The surface that the binder covers on Protein yippee-like, from Endopterygota, is assembled from strands, a helical segment and the loops nearby, and it mixes nonpolar side chains with polar and charged ones. The binder is a helical minibinder of 93 residues.

Target sequence: MREGVTNRGGVAGEGAAVARTPVKTFQAYLPPAHRTYSCIHCRAHLASHDELISKSFQGSQGRAYLFNSVVNVGCGPAEERVLLTGLHAVADIYCECCKTMLGWKYEYAFESSQKYKEGKFIIELAHMVKENGWD

Starting binder: SDNFTLEQYEKIEAAQLLIQKLAIKMLDNPNAESEAVNKLYKDLSPAMFENIVRVIKRVEEYLKKRGQTREAKIRSLMKEKAEKLLELAKKNQ

Predicted starting complex, target first:
């Protein structure tokens, strides 16, 4: 059961990095004091816990977190999908470093009650590990 | 009309998930029950259930138009349960 992606596919979205992060020579790093989620496969930083909006989401592989912003994440083309909470346009997201599929980015929400998700990122817990700043 | 706090949006999403899990079980066992679902009216306002019902109806209509019969049936079962919870929430006000 999930936040209700009925199809998979697509690619990456622009994360948090400044204009100096084009195709390959720049990385965004999260501050070492921040509680950090990293890609389970390659350990690239993905998100700060400070950017966490909600833990109450569900993906195809289990629980998922909604983040206000992410780093080192690529995004695919947006596609219309029927989610648990209504029709959305979403784009799959991938770790830029190892290309692991991570979750999706909400590009558009057709329901007014869901507009708070637009521009935000879902990463499934199965694709993350806690790294810096945790006990 | 749909000006909920983040906490309320989280409750809406959690409720929809529980109702969906029950609806899926009801495909194979029409008498399936969920105490967690039955108690939802205590935690959500009528406005929150009105949002839930509205969204389910729109998704059901979309799925029917695309010929997704099983998915539409799940939404129909969710709608029925959400409408009952809405009525209970109104009485709980």

Every structure and every shift in binding described here comes from computational prediction, not measurement. Each candidate carries one change and is compared with the baseline, the best design so far, which is initially the starting binder.

When the change of tyrosine 62 to phenylalanine is introduced into the binder's third helix, predicted binding declines. Neither version is placed reliably on the target, so no contact explains this. The ring survives and only the hydroxyl goes, which suggests that the hydroxyl is useful.

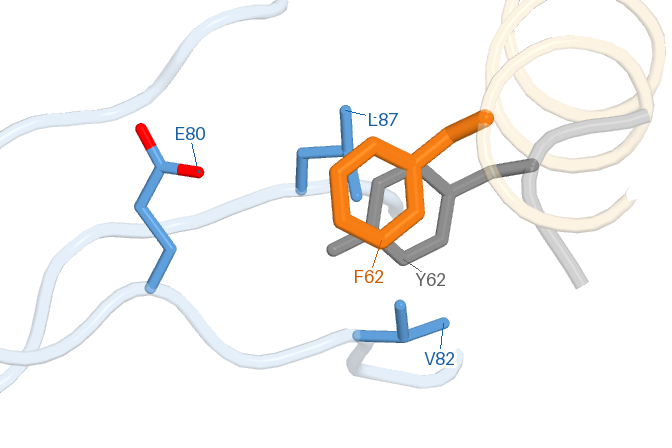
Tyrosine 62 to phenylalanine near target Glu80, Val82 and Leu87, with the old side chain gray, the new one orange and target residues blue. These views use one predicted model apiece and draw its polar contacts as dashes; only those that persist from model to model count as bonds in the text.

The aspartate 2 to methionine form of the binder is predicted to grip the target about as tightly as the baseline. Trading a negative charge for a flexible nonpolar chain in this terminal loop leaves the docking uncertain, and Asp2 stays.

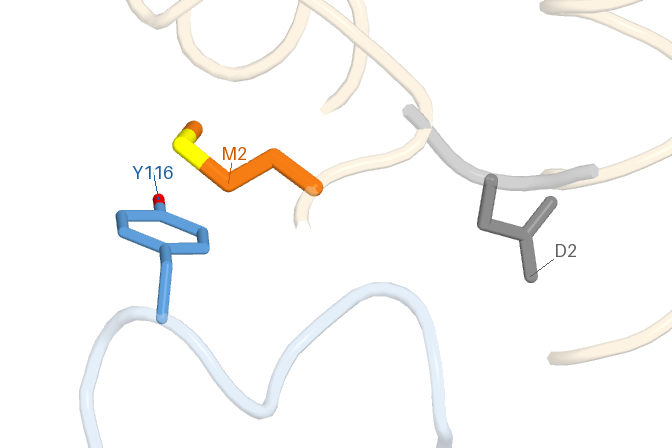
Aspartate 2 to methionine near target Tyr116, with the old binder laid onto the new pose.

Next to the baseline, the glutamate 10 to glutamine variant is predicted to bind worse. This first-helix side chain keeps nearly the same shape but loses its charge. The carboxylate may therefore matter, although neither model is dependable enough to identify a partner.

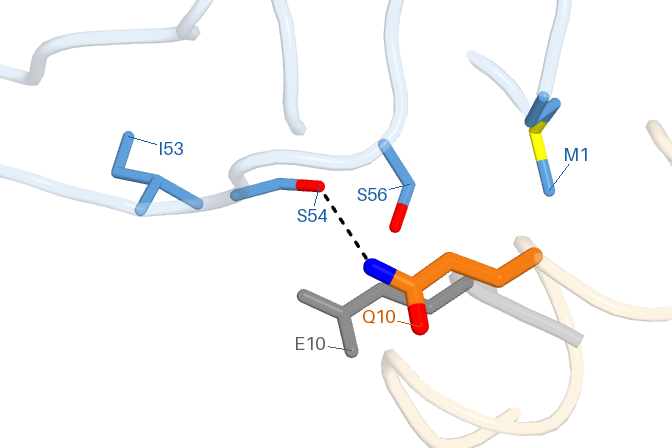
Glutamate 10 to glutamine near target Ile53, Ser54 and Ser56.

Changing arginine 75 to leucine is expected to make the binder less potent at binding the target. The fourth helix gives up a long, positively charged hydrogen-bond donor for a shorter hydrocarbon. Without a trustworthy complex, we cannot tell which property is missed.

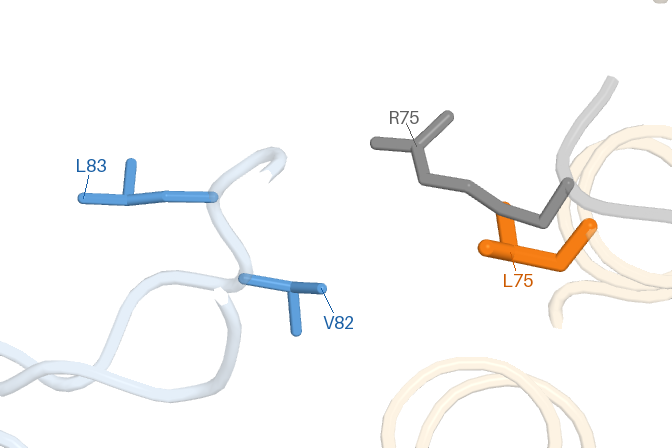
Arginine 75 to leucine near target Val82 and Leu83.

When we change valine 55 to serine in the third helix, modelled binding weakens. Serine is smaller and more polar, so lost nonpolar surface is a plausible cause, but the binder's placement is too uncertain to confirm it.

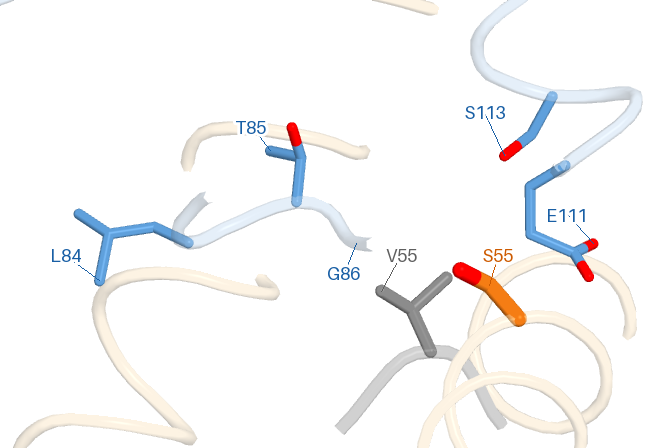
Valine 55 to serine near target Thr85, Gly86 and Glu111.

The valine 55 to tyrosine form is computed to hold the target less tightly than the baseline, again with no dependable contacts. Enlarging this side chain, like shrinking it, is unfavorable, which hints at a preference for something compact and nonpolar.

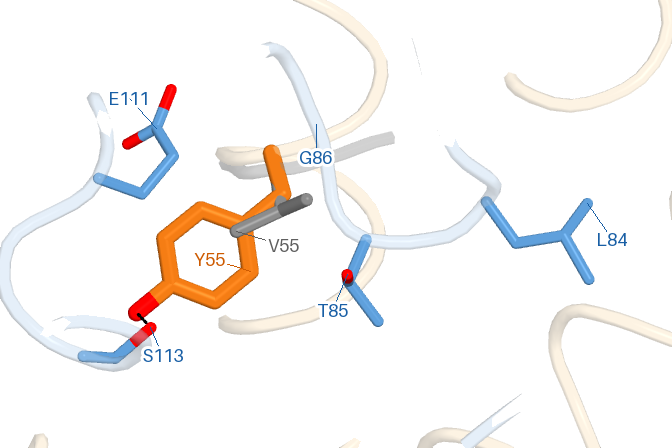
Valine 55 to tyrosine near target Thr85, Glu111 and Ser113.

Compared with the baseline, the leucine 6 to serine variant binds worse in the prediction. Serine offers less hydrophobic surface and favors helices less than leucine does. Either could matter in the first helix, and the unsettled docking cannot separate them.

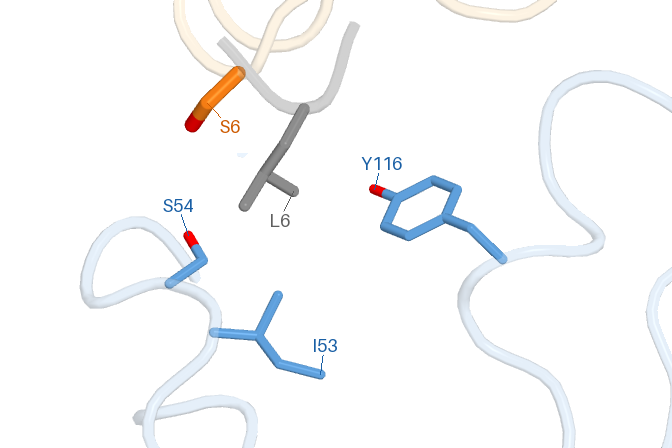
Leucine 6 to serine near target Ile53, Ser54 and Tyr116.

Changing glutamate 10 to tyrosine is predicted to leave the binder less potent. Contacts offer no explanation, but tyrosine and glutamine differ greatly in shape and both remove the negative charge, strengthening the inference that the charge helps.

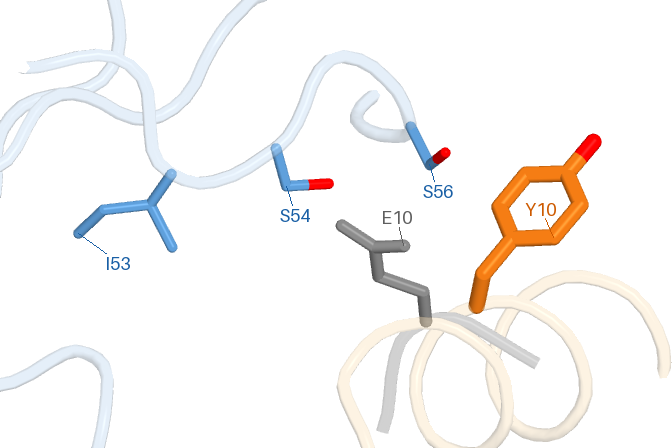
Glutamate 10 to tyrosine near target Ile53, Ser54 and Ser56.

With valine 55 to threonine introduced into the baseline, computed binding falls. The docking remains doubtful, yet the chemistry is instructive: threonine keeps valine's branched shape and swaps one methyl for a hydroxyl. Serine, tyrosine and threonine all add a hydroxyl, so polarity may be the shared problem.

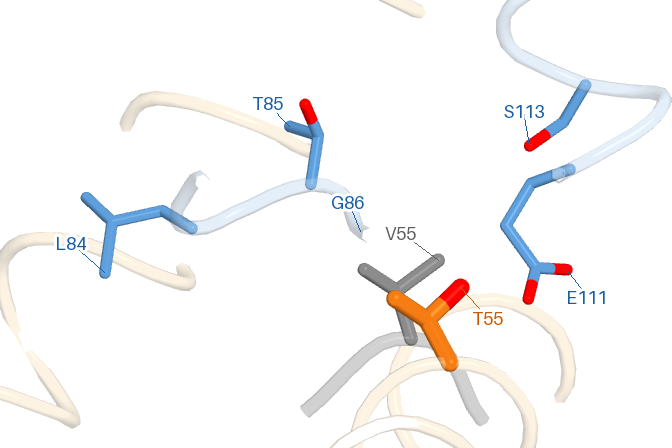
Valine 55 to threonine near target Thr85, Gly86 and Glu111.

The leucine 17 to glutamate form is expected to grip less tightly. A charge on the first helix would be costly to bury where a leucine might fit, though no reliable complex shows this happening. The baseline is still the starting binder.

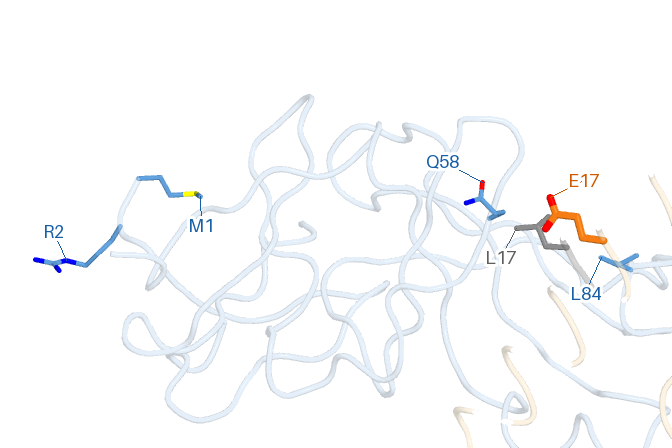
Leucine 17 to glutamate near target Gln58 and Leu84.

Next to the baseline, the glutamate 13 to methionine variant is predicted to bind far better. The binder now takes up a well-defined position, with Met13 of its first helix resting against target Ser56, Phe57 and Thr85. Methionine is flexible and nonpolar, so it can probably mold itself to the phenylalanine ring and the threonine without the cost of stripping water from a carboxylate. Met13 is carried forward.

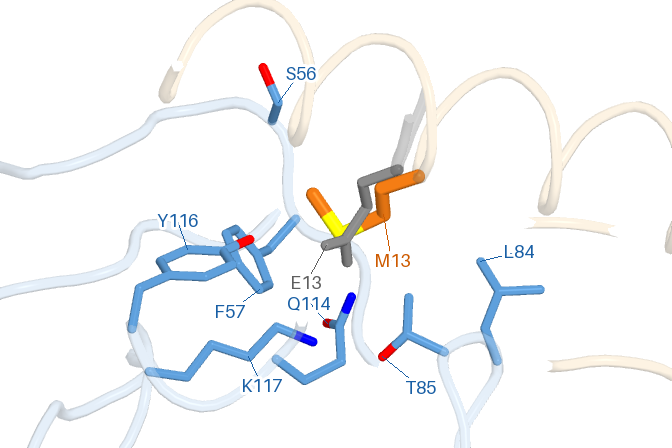
Glutamate 13 to methionine near target Ser56, Phe57 and Thr85.

Changing glutamine 16 to tyrosine is expected to render the binder far less potent than this new baseline. Binder Gln16, one helical turn from Met13, lies against target Leu84 and hydrogen-bonds to its backbone. With tyrosine, the docking becomes uncertain again. A bulky, rigid ring may be unable to reproduce the fit of the slender amide.

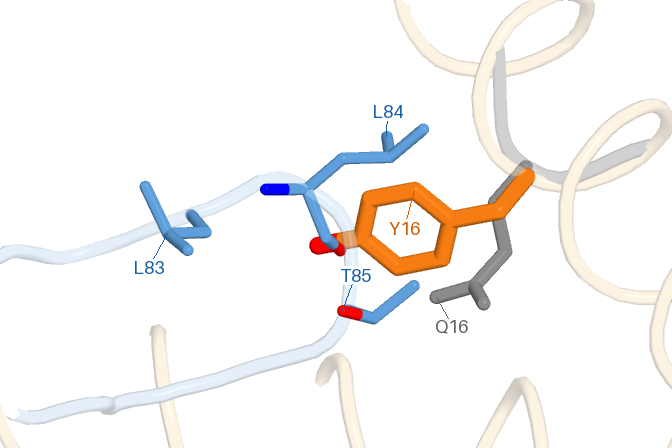
Glutamine 16 to tyrosine near target Leu83, Leu84 and Thr85, with the variant laid onto the earlier design's pose.

When glutamine 16 to alanine is introduced instead, predicted binding drops steeply, and the binder again lacks a dependable placement. Alanine's side chain cannot make the hydrogen bond and offers little surface to target Leu84. Excess bulk cannot explain both results, so glutamine's combination of reach and polarity probably matters on this baseline. Gln16 stays.

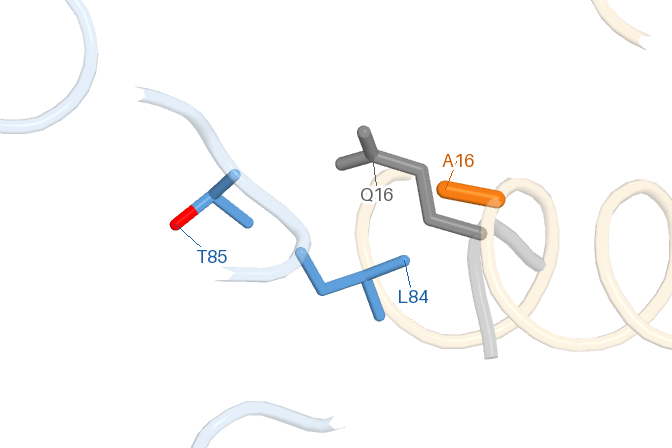
Glutamine 16 to alanine near target Leu84 and Thr85.

The tyrosine 62 to tryptophan form is modelled as gripping far less tightly. In the baseline, binder Tyr62 leans on Val82 and Leu87 in the target's strands, whereas tryptophan gives no reliable complex. Its larger ring may fit that patch poorly. Phenylalanine also ranks lower, on the starting binder, and both replacements lack tyrosine's hydroxyl, so an aromatic ring alone seems insufficient. Tyr62 is retained.

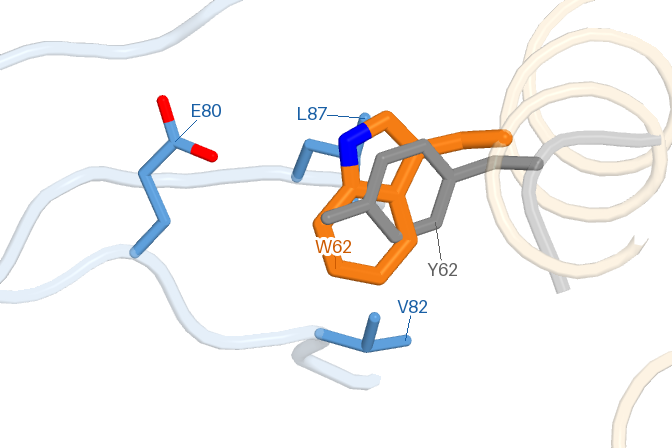
Tyrosine 62 to tryptophan near target Glu80, Val82 and Leu87.

Set beside the baseline, the tyrosine 9 to asparagine variant is computed to bind far better. Tyr9, in the binder's first helix, touches target Ser113 and Tyr116 and hydrogen-bonds to the Ser113 backbone. Asn9 keeps the Tyr116 contact and bonds to target Gln114 instead, while binder Phe4 comes to rest against Ser113. The smaller polar side chain may let this end of the binder settle more snugly against the target's helix. Asn9 joins Met13 in the baseline.

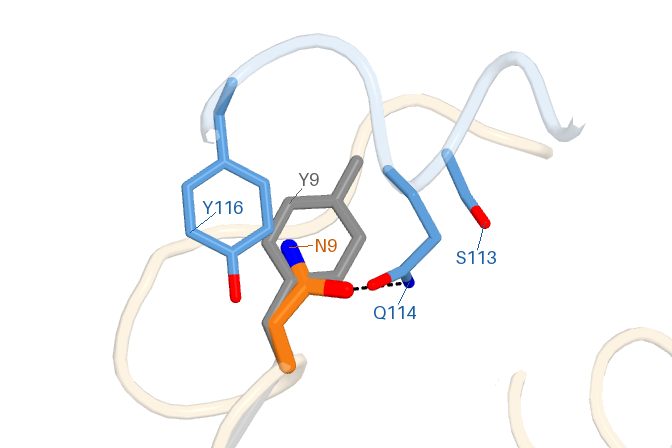
Tyrosine 9 to asparagine near target Ser113, Gln114 and Tyr116, with the old binder laid onto the new pose.

Changing isoleucine 56 to alanine in the binder's third helix is predicted to make it more potent. Neither side chain makes a consistent contact with the target, so the effect appears indirect. Binder Arg75 gains hydrogen bonds to the backbone of target Leu83 and Leu84. Meanwhile binder Gln16 loses its bond to the Leu84 backbone, and binder Val55 loses contact with target Thr85. Removing bulk may let the helices shift, and the Gln16 bond seems dispensable in that arrangement. Ala56 is carried forward.

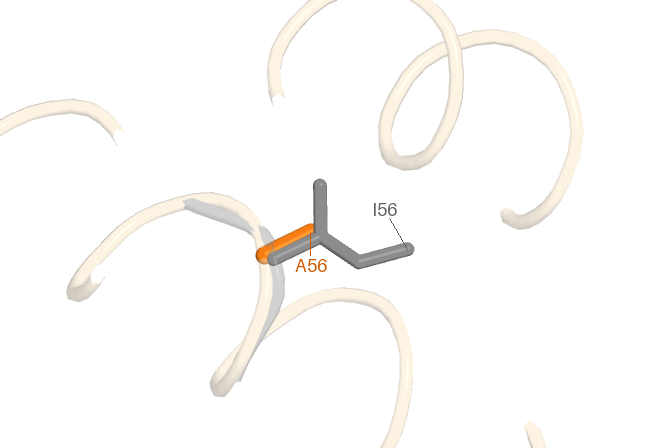
Isoleucine 56 to alanine, with no target residue close enough to be drawn.

When aspartate 2 to threonine is introduced into the baseline, predicted binding holds roughly steady. Binder Asp2 rests against target Ser113, which threonine only grazes. With methionine also making little difference earlier, this loop position appears to contribute little. The baseline keeps Asp2.

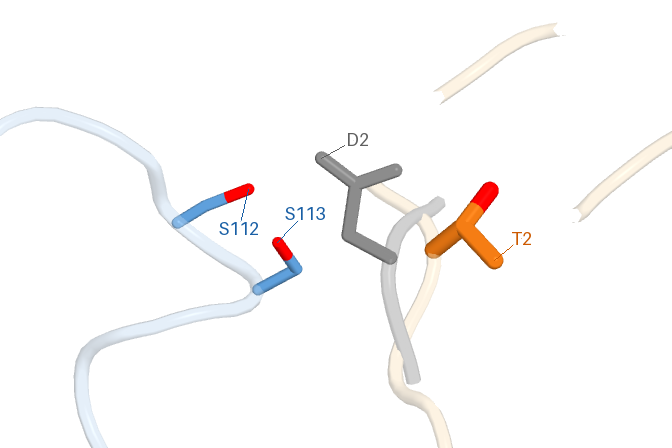
Aspartate 2 to threonine near target Ser112 and Ser113.

The best design overall combines glutamate 13 to methionine, tyrosine 9 to asparagine and isoleucine 56 to alanine. It is predicted to bind far better than the starting binder, and its interface is modelled with confidence.

Final binder: SDNFTLEQNEKIMAAQLLIQKLAIKMLDNPNAESEAVNKLYKDLSPAMFENIVRVAKRVEEYLKKRGQTREAKIRSLMKEKAEKLLELAKKNQ

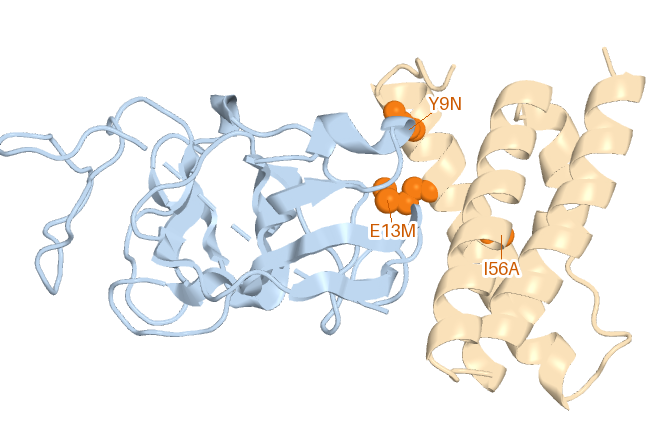
The whole final complex, with the target pale blue, the binder pale orange and the side chains that differ from the start as orange spheres.

For this target, the predictions favor a first helix with a largely uncharged center. Binder Met13 supplies a flexible nonpolar side chain for target Ser56, Phe57 and Thr85, while binder Gln16, Leu17 and Gln20 gather around target Leu84. Earlier in that helix, they favor nonpolar Leu6 against target Ile53, acidic Glu10 hydrogen-bonding to target Ser54, and small, polar Asn9 against target Tyr116. The Asn9 bond to target Gln114 is not among the final contacts.

On the third helix, the preference is for compact, nonpolar Val55 beside target Glu111, and for Tyr62, which covers target Val82 and Leu87 and hydrogen-bonds to target Glu80. Binder Arg58 forms a salt bridge with target Glu111, binder Asn51 bonds to target Ser113 and binder Val59 meets target Gly86, though no candidate tests these three. Alanine is preferred to isoleucine at binder position 56, away from direct contact, and the fourth helix contributes Arg75 as a long donor to the target's backbone.

The predictions argue against a negative charge at binder positions 13 or 17, a hydroxyl at 6 or 55, and tyrosine at 9. They also disfavor giving up the charged side chains at 10 and 75, the amide at 16 or the phenol ring at 62.